The target was a putative metal-binding protein from Bradyrhizobium, or possibly one domain of it.

Target sequence: MHPEASKLIFEEEVGRWPPDLASTRGWIMHEVAYPVIDCEFTRPGRTPLRLKMSFDDWDDQPPSIALLSSAGALLSSLPPNLSNIYNPSAHPITGRPFVCVAGSREFHTHSSHLNEPWSQFRGKPGFGIGDIMTKLWHGWLKGAG

Starting antibody Fv, numbered sequentially along each chain: VH: EVQLVESGGGLIQPGGSLRLSCAASGFTFSNSDMSWVRQAPGKGLEWVSVIGENGKTYYADSVKGRFTISRDNSKNTLYLQMSSLRAEDTAVYYCARDLWSAFDYWGQGTMVTVSS VL: DIQMTQSPFTLSASVGDRVTITCRASQSDVPYYNWYQQKPGKAPKLLIYAAFLLYSGVPSRFSGSESGTDFTLTISSLQPEDFATYYCQQGDDDSYTFGQGTKVEIK

Folding the sequences together gives this model.
């Protein structure tokens, strides 16, 4: 996809979000500018989780999602009791914990999911940027922290 | 085109049993969670039961121990086995597809009437 | 169990009005709040899911928002086809709860 077309799709999706979404959900938005969303999930008494997402070539490609500490360092281990969409095992390529759910690049490029290409999901209900963000937040929220 | 078609409703006496079926088409049934939702005449919506793609089942307290949800993926069919039926089970029963805890496709429903 | 308290029960409005329906959940940490429209004799239709996401094919005059345990459906400019009953619903992996409904009547 042409980079300008990808940028327009990204901006149209994010531009539809309620202006207070981040404050309502306890999200610290470190950056929201194509192709990046750098978001930290927070709640009093819980271990924060920061996700840096790259939406290059969206929506021909799903976002690549890096799991970070609050300081922005790549995580080598996860907070306890996250949903199973947060895989604590080393990804075969990065050697680090990763997001293992349909809608992440790390899922669709994993050897166990090559028969589930992003093309089967893109453009369908439940696979927009807001859907992916909400699923990631839900997976963190259900954890014990 | 997603379609869900319920069948098996009818008139039954209290304490009776009835099996509802829902024929699904237009999507990969085996990859979807499926629910039953009911609506008594003139009343609101009430969730009844869900069966996951992994086969796990959950029930509303009002039907637990009396109703059994099941699926046959080879036939793209969802079932609800109802037993020990009561007057308060009288409702239209909808089959619904689960999209991340929302119901994005519904059948037209089948009526179950429990009356002496 | 999550309890959902929906208000108002009945609402009268004119075409072109801004309509707001509110649902209050008994707990704030459950992640999925959904809105449905139901017309007499018909199955419900999904409008909004995850509190703010517009379902495919739903007109943009429908929107959802959240504040703590309060969840709001807004119709920015009521149309004649929007005469219906609206339900909120909370969902989790193993448990689902509907509000009691709001009937929207066109004056």
């Amino acid at each position: 996809m042409h980079p300008e077309a990808s940028k327009l799709i990204f901006e149209e999706e994010v531009g539809r979000w309620p202006p207070d979404l981040a404050s309502t959900r306890g999200w610290i938005m470190h950056e929201v500018a194509y192709p990046v969303i750098d978001c930290e999930f927070t709640r009093p008494g819980r271990t924060p989780l920061r996700l840096k997402m790259s939406f290059d070539d969206w929506d021909d490609q799903p976002p690549s999602i890096a799991l970070l500490s609050s300081a922005g360092a790549l995580l080598s281990s996860l907070p306890p009791n996250l949903s199973n969409i947060y895989n604590p095992s080393a990804h075969p390529i990065t050697g680090r914990p990763f997001v293992c759910v349909a809608g992440s690049r790390e899922f669709h490029t994993h050897s166990s999911h090559l028969n589930e290409p992003w093309s089967q999901f893109r453009g369908k209900p439940g696979f927009g940027i807001g859907d992916i963000m909400t699923k990631l937040w839900h997976g963190w929220l259900k954890g014990a922290g | 085109e997603v379609q869900l078609v319920e069948s098996g409703g009818g008139l039954i006496q209290p304490g009776g049993s009835l099996r509802l079926s829902c024929a699904a088409s237009g999507f990969t049934f085996s990859n979807s969670d499926m629910s039953w939702v009911r609506q008594a005449p003139g009343k609101g919506l009430e969730w009844v039961s869900v069966i996951g793609e992994n086969g796990k089942t959950y029930y509303a307290d009002s039907v637990k121990g009396r109703f059994t949800i099941s699926r046959d993926n080879s036939k793209n069919t969802l079932y609800l086995q109802m037993s020990s039926l009561r007057a308060e089970d009288t409702a239209v029963y909808y089959c619904a597809r689960d999209l991340w805890s929302a119901f994005d496709y519904w059948g037209q429903g089948t009526m179950v009437t429990v009356s002496s | 169990d999550i309890q959902m308290t929906q208000s108002p029960f009945t609402l009268s409005a004119s075409v072109g009005d801004r309509v707001t329906i509110t649902c209050r959940a008994s707990q704030s940490d459950v992640p999925y709040y959904n809105w449905y429209q139901q017309k007499p004799g018909k199955a419900p239709k999904l409008l909004i899911y995850a509190a703010f996401l517009l379902y495919s094919g739903v007109p943009s005059r429908f929107s959802g928002s959240e504040s703590g345990t309060d969840f709001t459906l807004t119709i920015s400019s009521l149309q004649p086809e929007d005469f219906a009953t609206y339900y909120c619903q909370q969902g989790d992996d193993d448990s689902y709860t509907f509000g009691q409904g709001t009937k929207v009547e066109i004056k």

All structures and outcomes here were predicted, and none was measured.

## Mutant 1

Binding was modelled for light-chain Ala50Gln and Tyr55Phe, which together hurt it severely. Ala50 had rested against target Thr134 and made a backbone hydrogen bond to target Arg25, while Tyr55 had contacted target Pro125. The mutant could not be placed reliably on the target, so its contacts offered no explanation. The starting design remained the baseline.

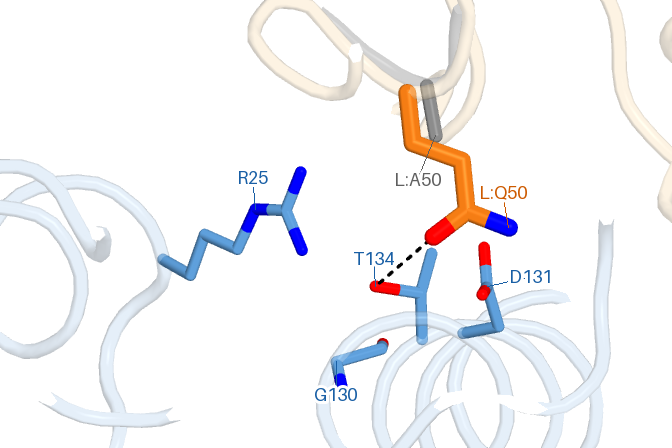
Light-chain Ala50Gln, with the old side chain gray, the new one orange, and target Arg25, Gly130, Asp131 and Thr134 blue. These views use one predicted model apiece and draw its polar contacts as dashes; the discussion ignores those that don't recur across predictions.

## Mutant 2

After heavy-chain Gly52Lys and Trp100Phe and light-chain Pro31Ala, the antibody was predicted to bind more tightly. The smaller Phe100 kept tryptophan's contacts with target Gly126 and Lys135 but not Phe127. Position 31 traded packing against target His138 for a backbone hydrogen bond, perhaps because removing proline freed the main chain, and light-chain Val30 reached target Lys142. Position 52 made no consistent contact before or after. All three substitutions entered the baseline.

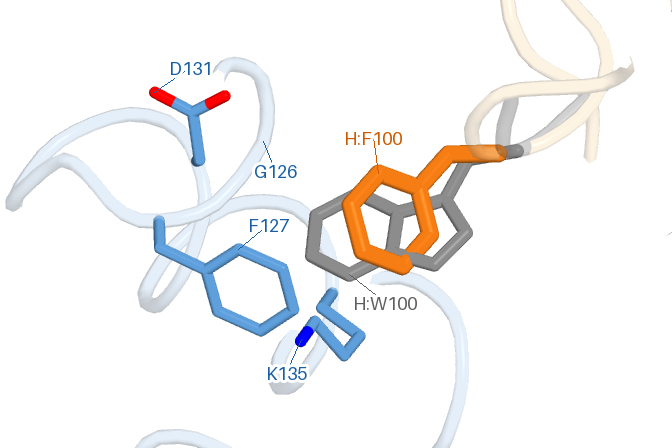
Heavy-chain Trp100Phe beside target Gly126, Phe127, Asp131 and Lys135.

## Mutant 3

Placed in the baseline, heavy-chain Phe100Trp with light-chain Asp29Ile and Val30Asp seemed highly unfavorable to predicted binding. Trp100 regained target Phe127 and hydrogen-bonded to the target's Gly126 backbone, while Ile29 only grazed target Lys142. Asp30 formed a salt bridge with target Arg43 but gave up valine's packing against target His138 and Lys142. Light-chain Ala31 and Asp93 also lost their respective bonds to those residues, and these losses may have outweighed the gains.

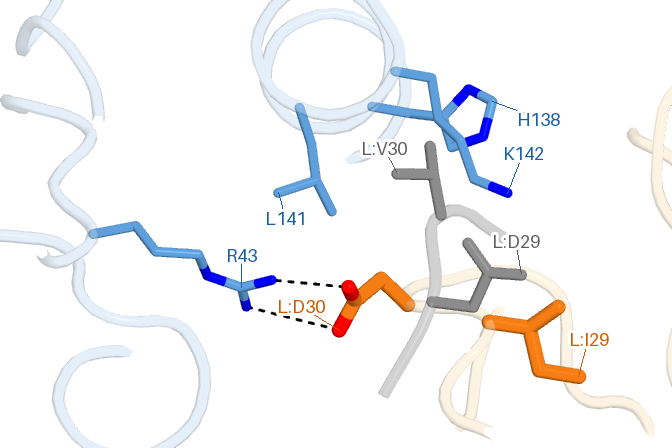
Light-chain Val30Asp and Asp29Ile with target Arg43, His138, Leu141 and Lys142.

## Mutant 4

Computed binding after heavy-chain Phe100Trp and light-chain Val30Asp and Phe52Trp deteriorated sharply. Trp100 added target Phe127 and Asp131, but Asp30 retained only target Leu141, and Trp52 lost target Arg25. Trp100 and Asp30 had now appeared together in two poor mutants, casting suspicion on the pair without separating their effects.

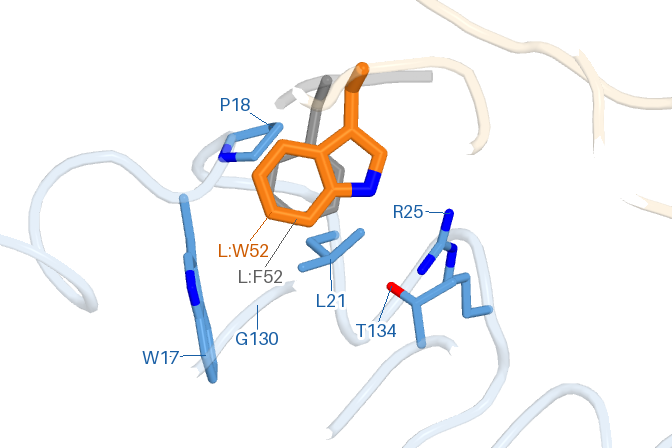
Light-chain Phe52Trp among target Trp17, Pro18, Leu21 and Arg25.

## Mutant 5

The model estimated that light-chain Ser28Trp and Tyr32His left binding about the same. Trp28 reached target Leu141, whereas serine had only brushed target Arg43. The smaller His32 lost most of tyrosine's contact with target Thr134 and His138, and light-chain Ala31 lost its hydrogen bond. Gains and losses may have cancelled, and the baseline stood.

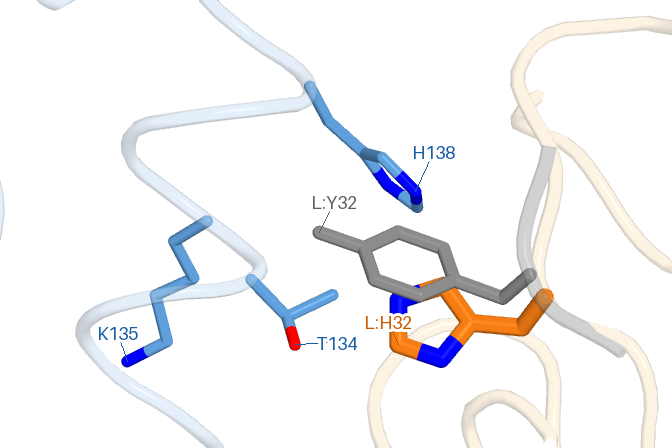
Light-chain Tyr32His beside target Thr134, Lys135 and His138.

## Mutant 6

Given light-chain Ser28Ala, Val30Leu and Phe52Met, the model expected essentially unaltered binding. Ala28 made no consistent contact, and Leu30 took over the backbone hydrogen bond to target His138 from light-chain Ala31. Flexible Met52 kept target Pro18 and Leu21 but exchanged target Trp17 and Arg25 for Asp20 and Thr24. The rearrangement brought no evident advantage and was not kept.

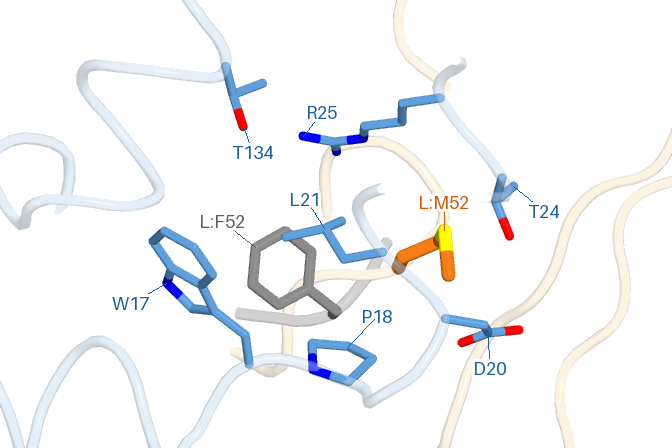
Light-chain Phe52Met with target Trp17, Pro18, Asp20, Leu21, Thr24 and Arg25.

## Mutant 7

Binding was computed for light-chain Val30Ile, Ala31Val and Ala50Pro, which greatly weakened it. Val31 and Pro50 packed against the target but lacked their predecessors' backbone hydrogen bonds to target His138 and Arg25. Ile30 lost valine's contacts, and light-chain Tyr49 parted from target Asp131. Proline restricts the backbone and cannot donate a hydrogen bond, so it may have disturbed its neighbor.

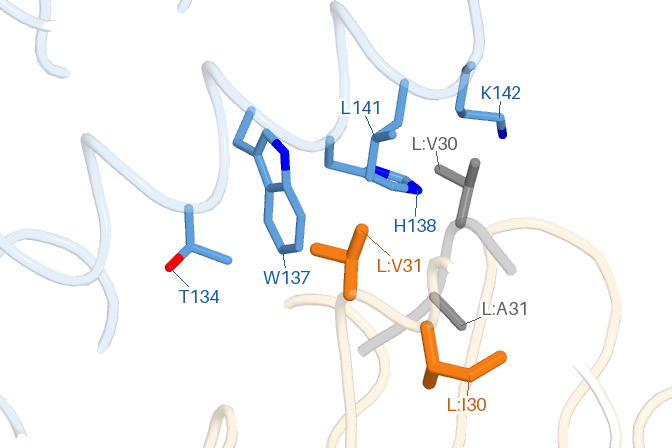
Light-chain Ala31Val and Val30Ile with target Trp137, His138, Leu141 and Lys142.

## Mutant 8

After light-chain Leu53Ala and Tyr55Arg, the antibody was predicted to bind far more loosely. Leu53 had lain against target Gly130 and Asp131, and Tyr55 against target Pro125. Shortening one side chain and charging the other plausibly removed useful packing, but no dependable complex emerged to confirm this.

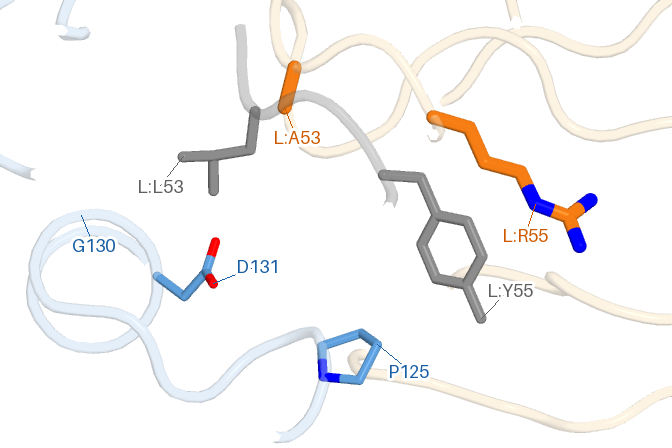
Light-chain Leu53Ala and Tyr55Arg with target Pro125, Gly130 and Asp131.

## Mutant 9

Added to the baseline, heavy-chain Ala102Gly and light-chain Val30Leu appeared favorable to modelled binding. Leu30 kept target Leu141 and Lys142 and again took over the backbone bond to target His138, while heavy-chain Phe100 gained target Thr134. The same shifts had brought no net benefit in mutant 6, so Gly102, though it made no consistent contact, may have helped indirectly. Both substitutions were carried forward.

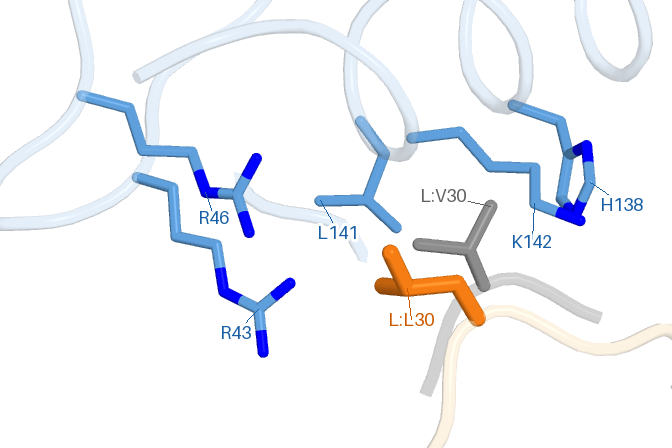
Light-chain Val30Leu beside target His138, Leu141 and Lys142.

## Mutant 10

Predicted binding after heavy-chain Lys56Asn and Leu99Phe and light-chain Leu30Glu improved. Glu30 preserved leucine's contacts and added a salt bridge to target Arg46. Being longer than aspartate, glutamate could perhaps present its charge without sacrificing packing. Phe99 extended leucine's contact with target Pro125 to Gly126, while position 56 stayed out of the interface. No substitution could be credited alone, and all three joined the baseline.

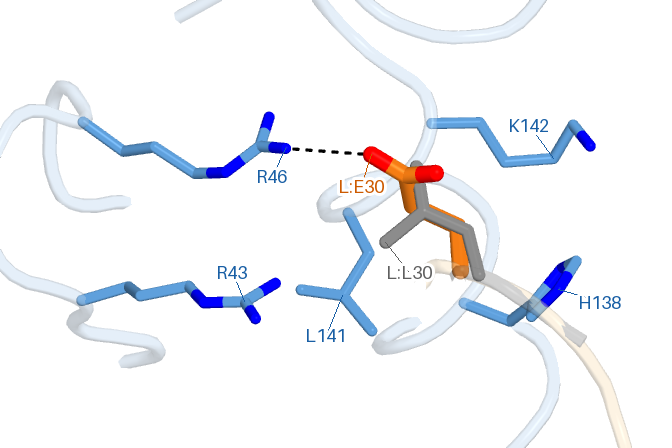
Light-chain Leu30Glu among target Arg43, Arg46, His138, Leu141 and Lys142.

## Mutant 11

The model estimated that light-chain Tyr32Asn and Tyr55Leu diminished binding. Asn32 still hydrogen-bonded to target His138 but no longer packed against it, and Leu55 scarcely reached target Pro125. Light-chain Glu66 also lost packing against target Arg25. The aromatic rings probably supplied surface that the smaller replacements could not.

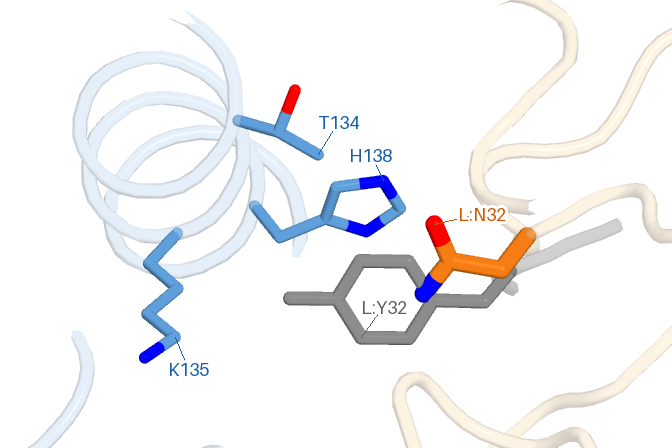
Light-chain Tyr32Asn beside target Thr134, Lys135 and His138.

## Mutant 12

Given light-chain Ser28Leu, Ala31Ser and Leu53Ile, expected binding was much as before. Positions 28 and 31 remained marginal contacts. Ile53 kept target Asp131 but lost Gly130, a loss possibly offset by a new hydrogen bond from light-chain Tyr49 to the backbone of target Gly126. The baseline was retained.

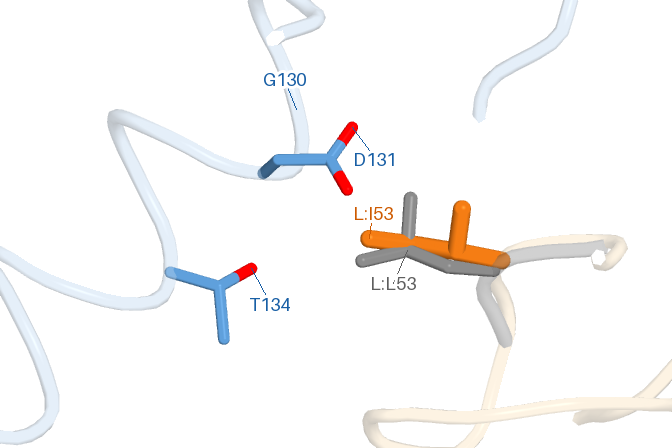
Light-chain Leu53Ile with target Gly130, Asp131 and Thr134.

## Mutant 13

Binding was modelled for light-chain Leu53Val and Asp92Glu, which hurt it badly. The shorter Val53 lost target Gly130 and only skimmed Asp131, while Glu92 lost aspartate's salt bridge to target Lys142. Light-chain Glu66 again lost packing against target Arg25. Both substitutions preserved chemical character, suggesting that length mattered at one or both sites.

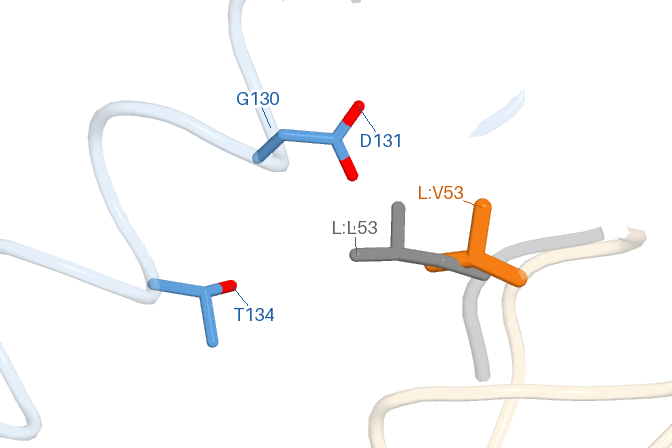
Light-chain Leu53Val with target Gly130, Asp131 and Thr134.

## Mutant 14

After heavy-chain Phe100His and light-chain Glu30Thr, the antibody was expected to bind much more weakly. The more polar His100 made only glancing contact with target Gly126, Asp131 and Lys135, where phenylalanine had packed. Neutral Thr30 lost the salt bridge to target Arg46 but kept glutamate's other contacts. Either loss could have contributed.

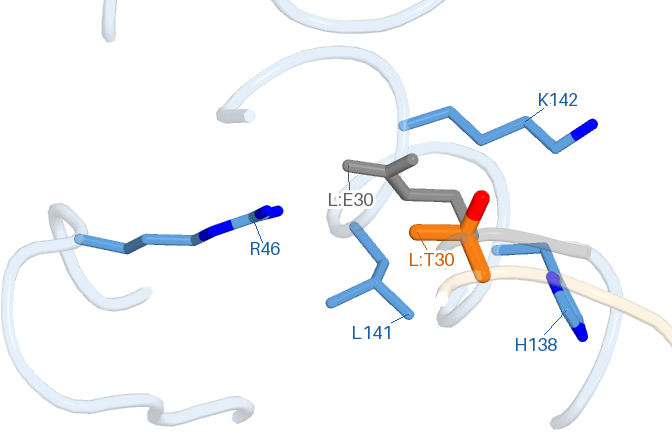
Light-chain Glu30Thr beside target Arg46, His138, Leu141 and Lys142.

## Mutant 15

In the baseline, heavy-chain Phe99Ser with light-chain Ala31Leu and Ala51Ser seemed unfavorable to predicted binding. Small Ser99 lost the ring's contacts with target Pro125 and Gly126, while Leu31 and Ser51 stayed peripheral. Light-chain Glu30 lost its bond to target His138 and its packing against Lys142. New contacts elsewhere, including light-chain Phe52 with target Gly130, apparently did not compensate.

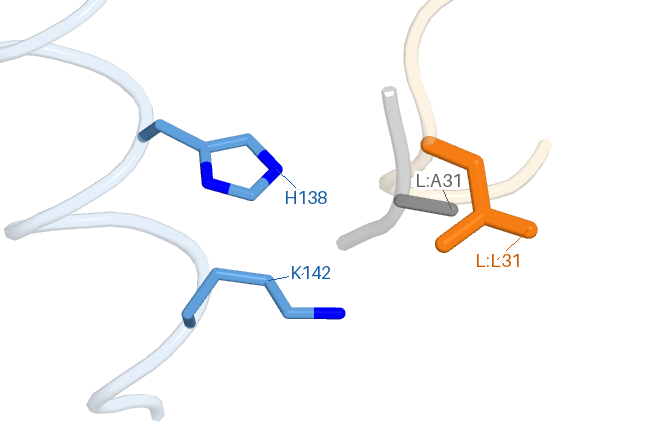
Light-chain Ala31Leu with target His138 and Lys142.

## The design and its lessons

Mutant 10 was the best overall, with far better predicted binding than the starting design. It carried heavy-chain Gly52Lys, Lys56Asn, Leu99Phe, Trp100Phe and Ala102Gly, and light-chain Val30Glu and Pro31Ala.

Final sequence: VH: EVQLVESGGGLIQPGGSLRLSCAASGFTFSNSDMSWVRQAPGKGLEWVSVIKENGNTYYADSVKGRFTISRDNSKNTLYLQMSSLRAEDTAVYYCARDFFSGFDYWGQGTMVTVSS VL: DIQMTQSPFTLSASVGDRVTITCRASQSDEAYYNWYQQKPGKAPKLLIYAAFLLYSGVPSRFSGSESGTDFTLTISSLQPEDFATYYCQQGDDDSYTFGQGTKVEIK

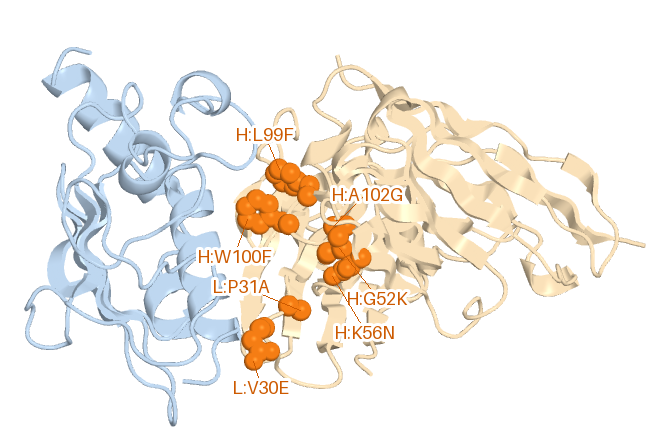
The final complex, with the target pale blue, the binder pale orange, and side chains that differ from the start as orange spheres.

Because substitutions always came in groups, preferences at single positions remained inferences. In the heavy chain, the predictions favored phenylalanine at 99 and 100, against target Pro125, Gly126, Asp131 and Lys135. In the light chain, they favored Tyr32, Tyr49 and Tyr55 against target His138, Asp131 and Pro125, respectively. They also favored phenylalanine or perhaps methionine at light-chain 52, on the nonpolar patch around target Pro18 and Leu21, and leucine or isoleucine at light-chain 53. Acidic light-chain residues matched the target's positive charges: Glu30 with target Arg46, Glu66 with target Arg25, and Asp92 and Asp93 with target Lys142.

The predictions argued against shrinking light-chain 53, replacing light-chain Ala50 or Tyr55, lengthening light-chain Asp92, putting polar residues at heavy-chain 99 or 100, and pairing heavy-chain Trp100 with light-chain Asp30. Overall, they favored adding complementary charge where the existing packing and backbone hydrogen bonds could be preserved.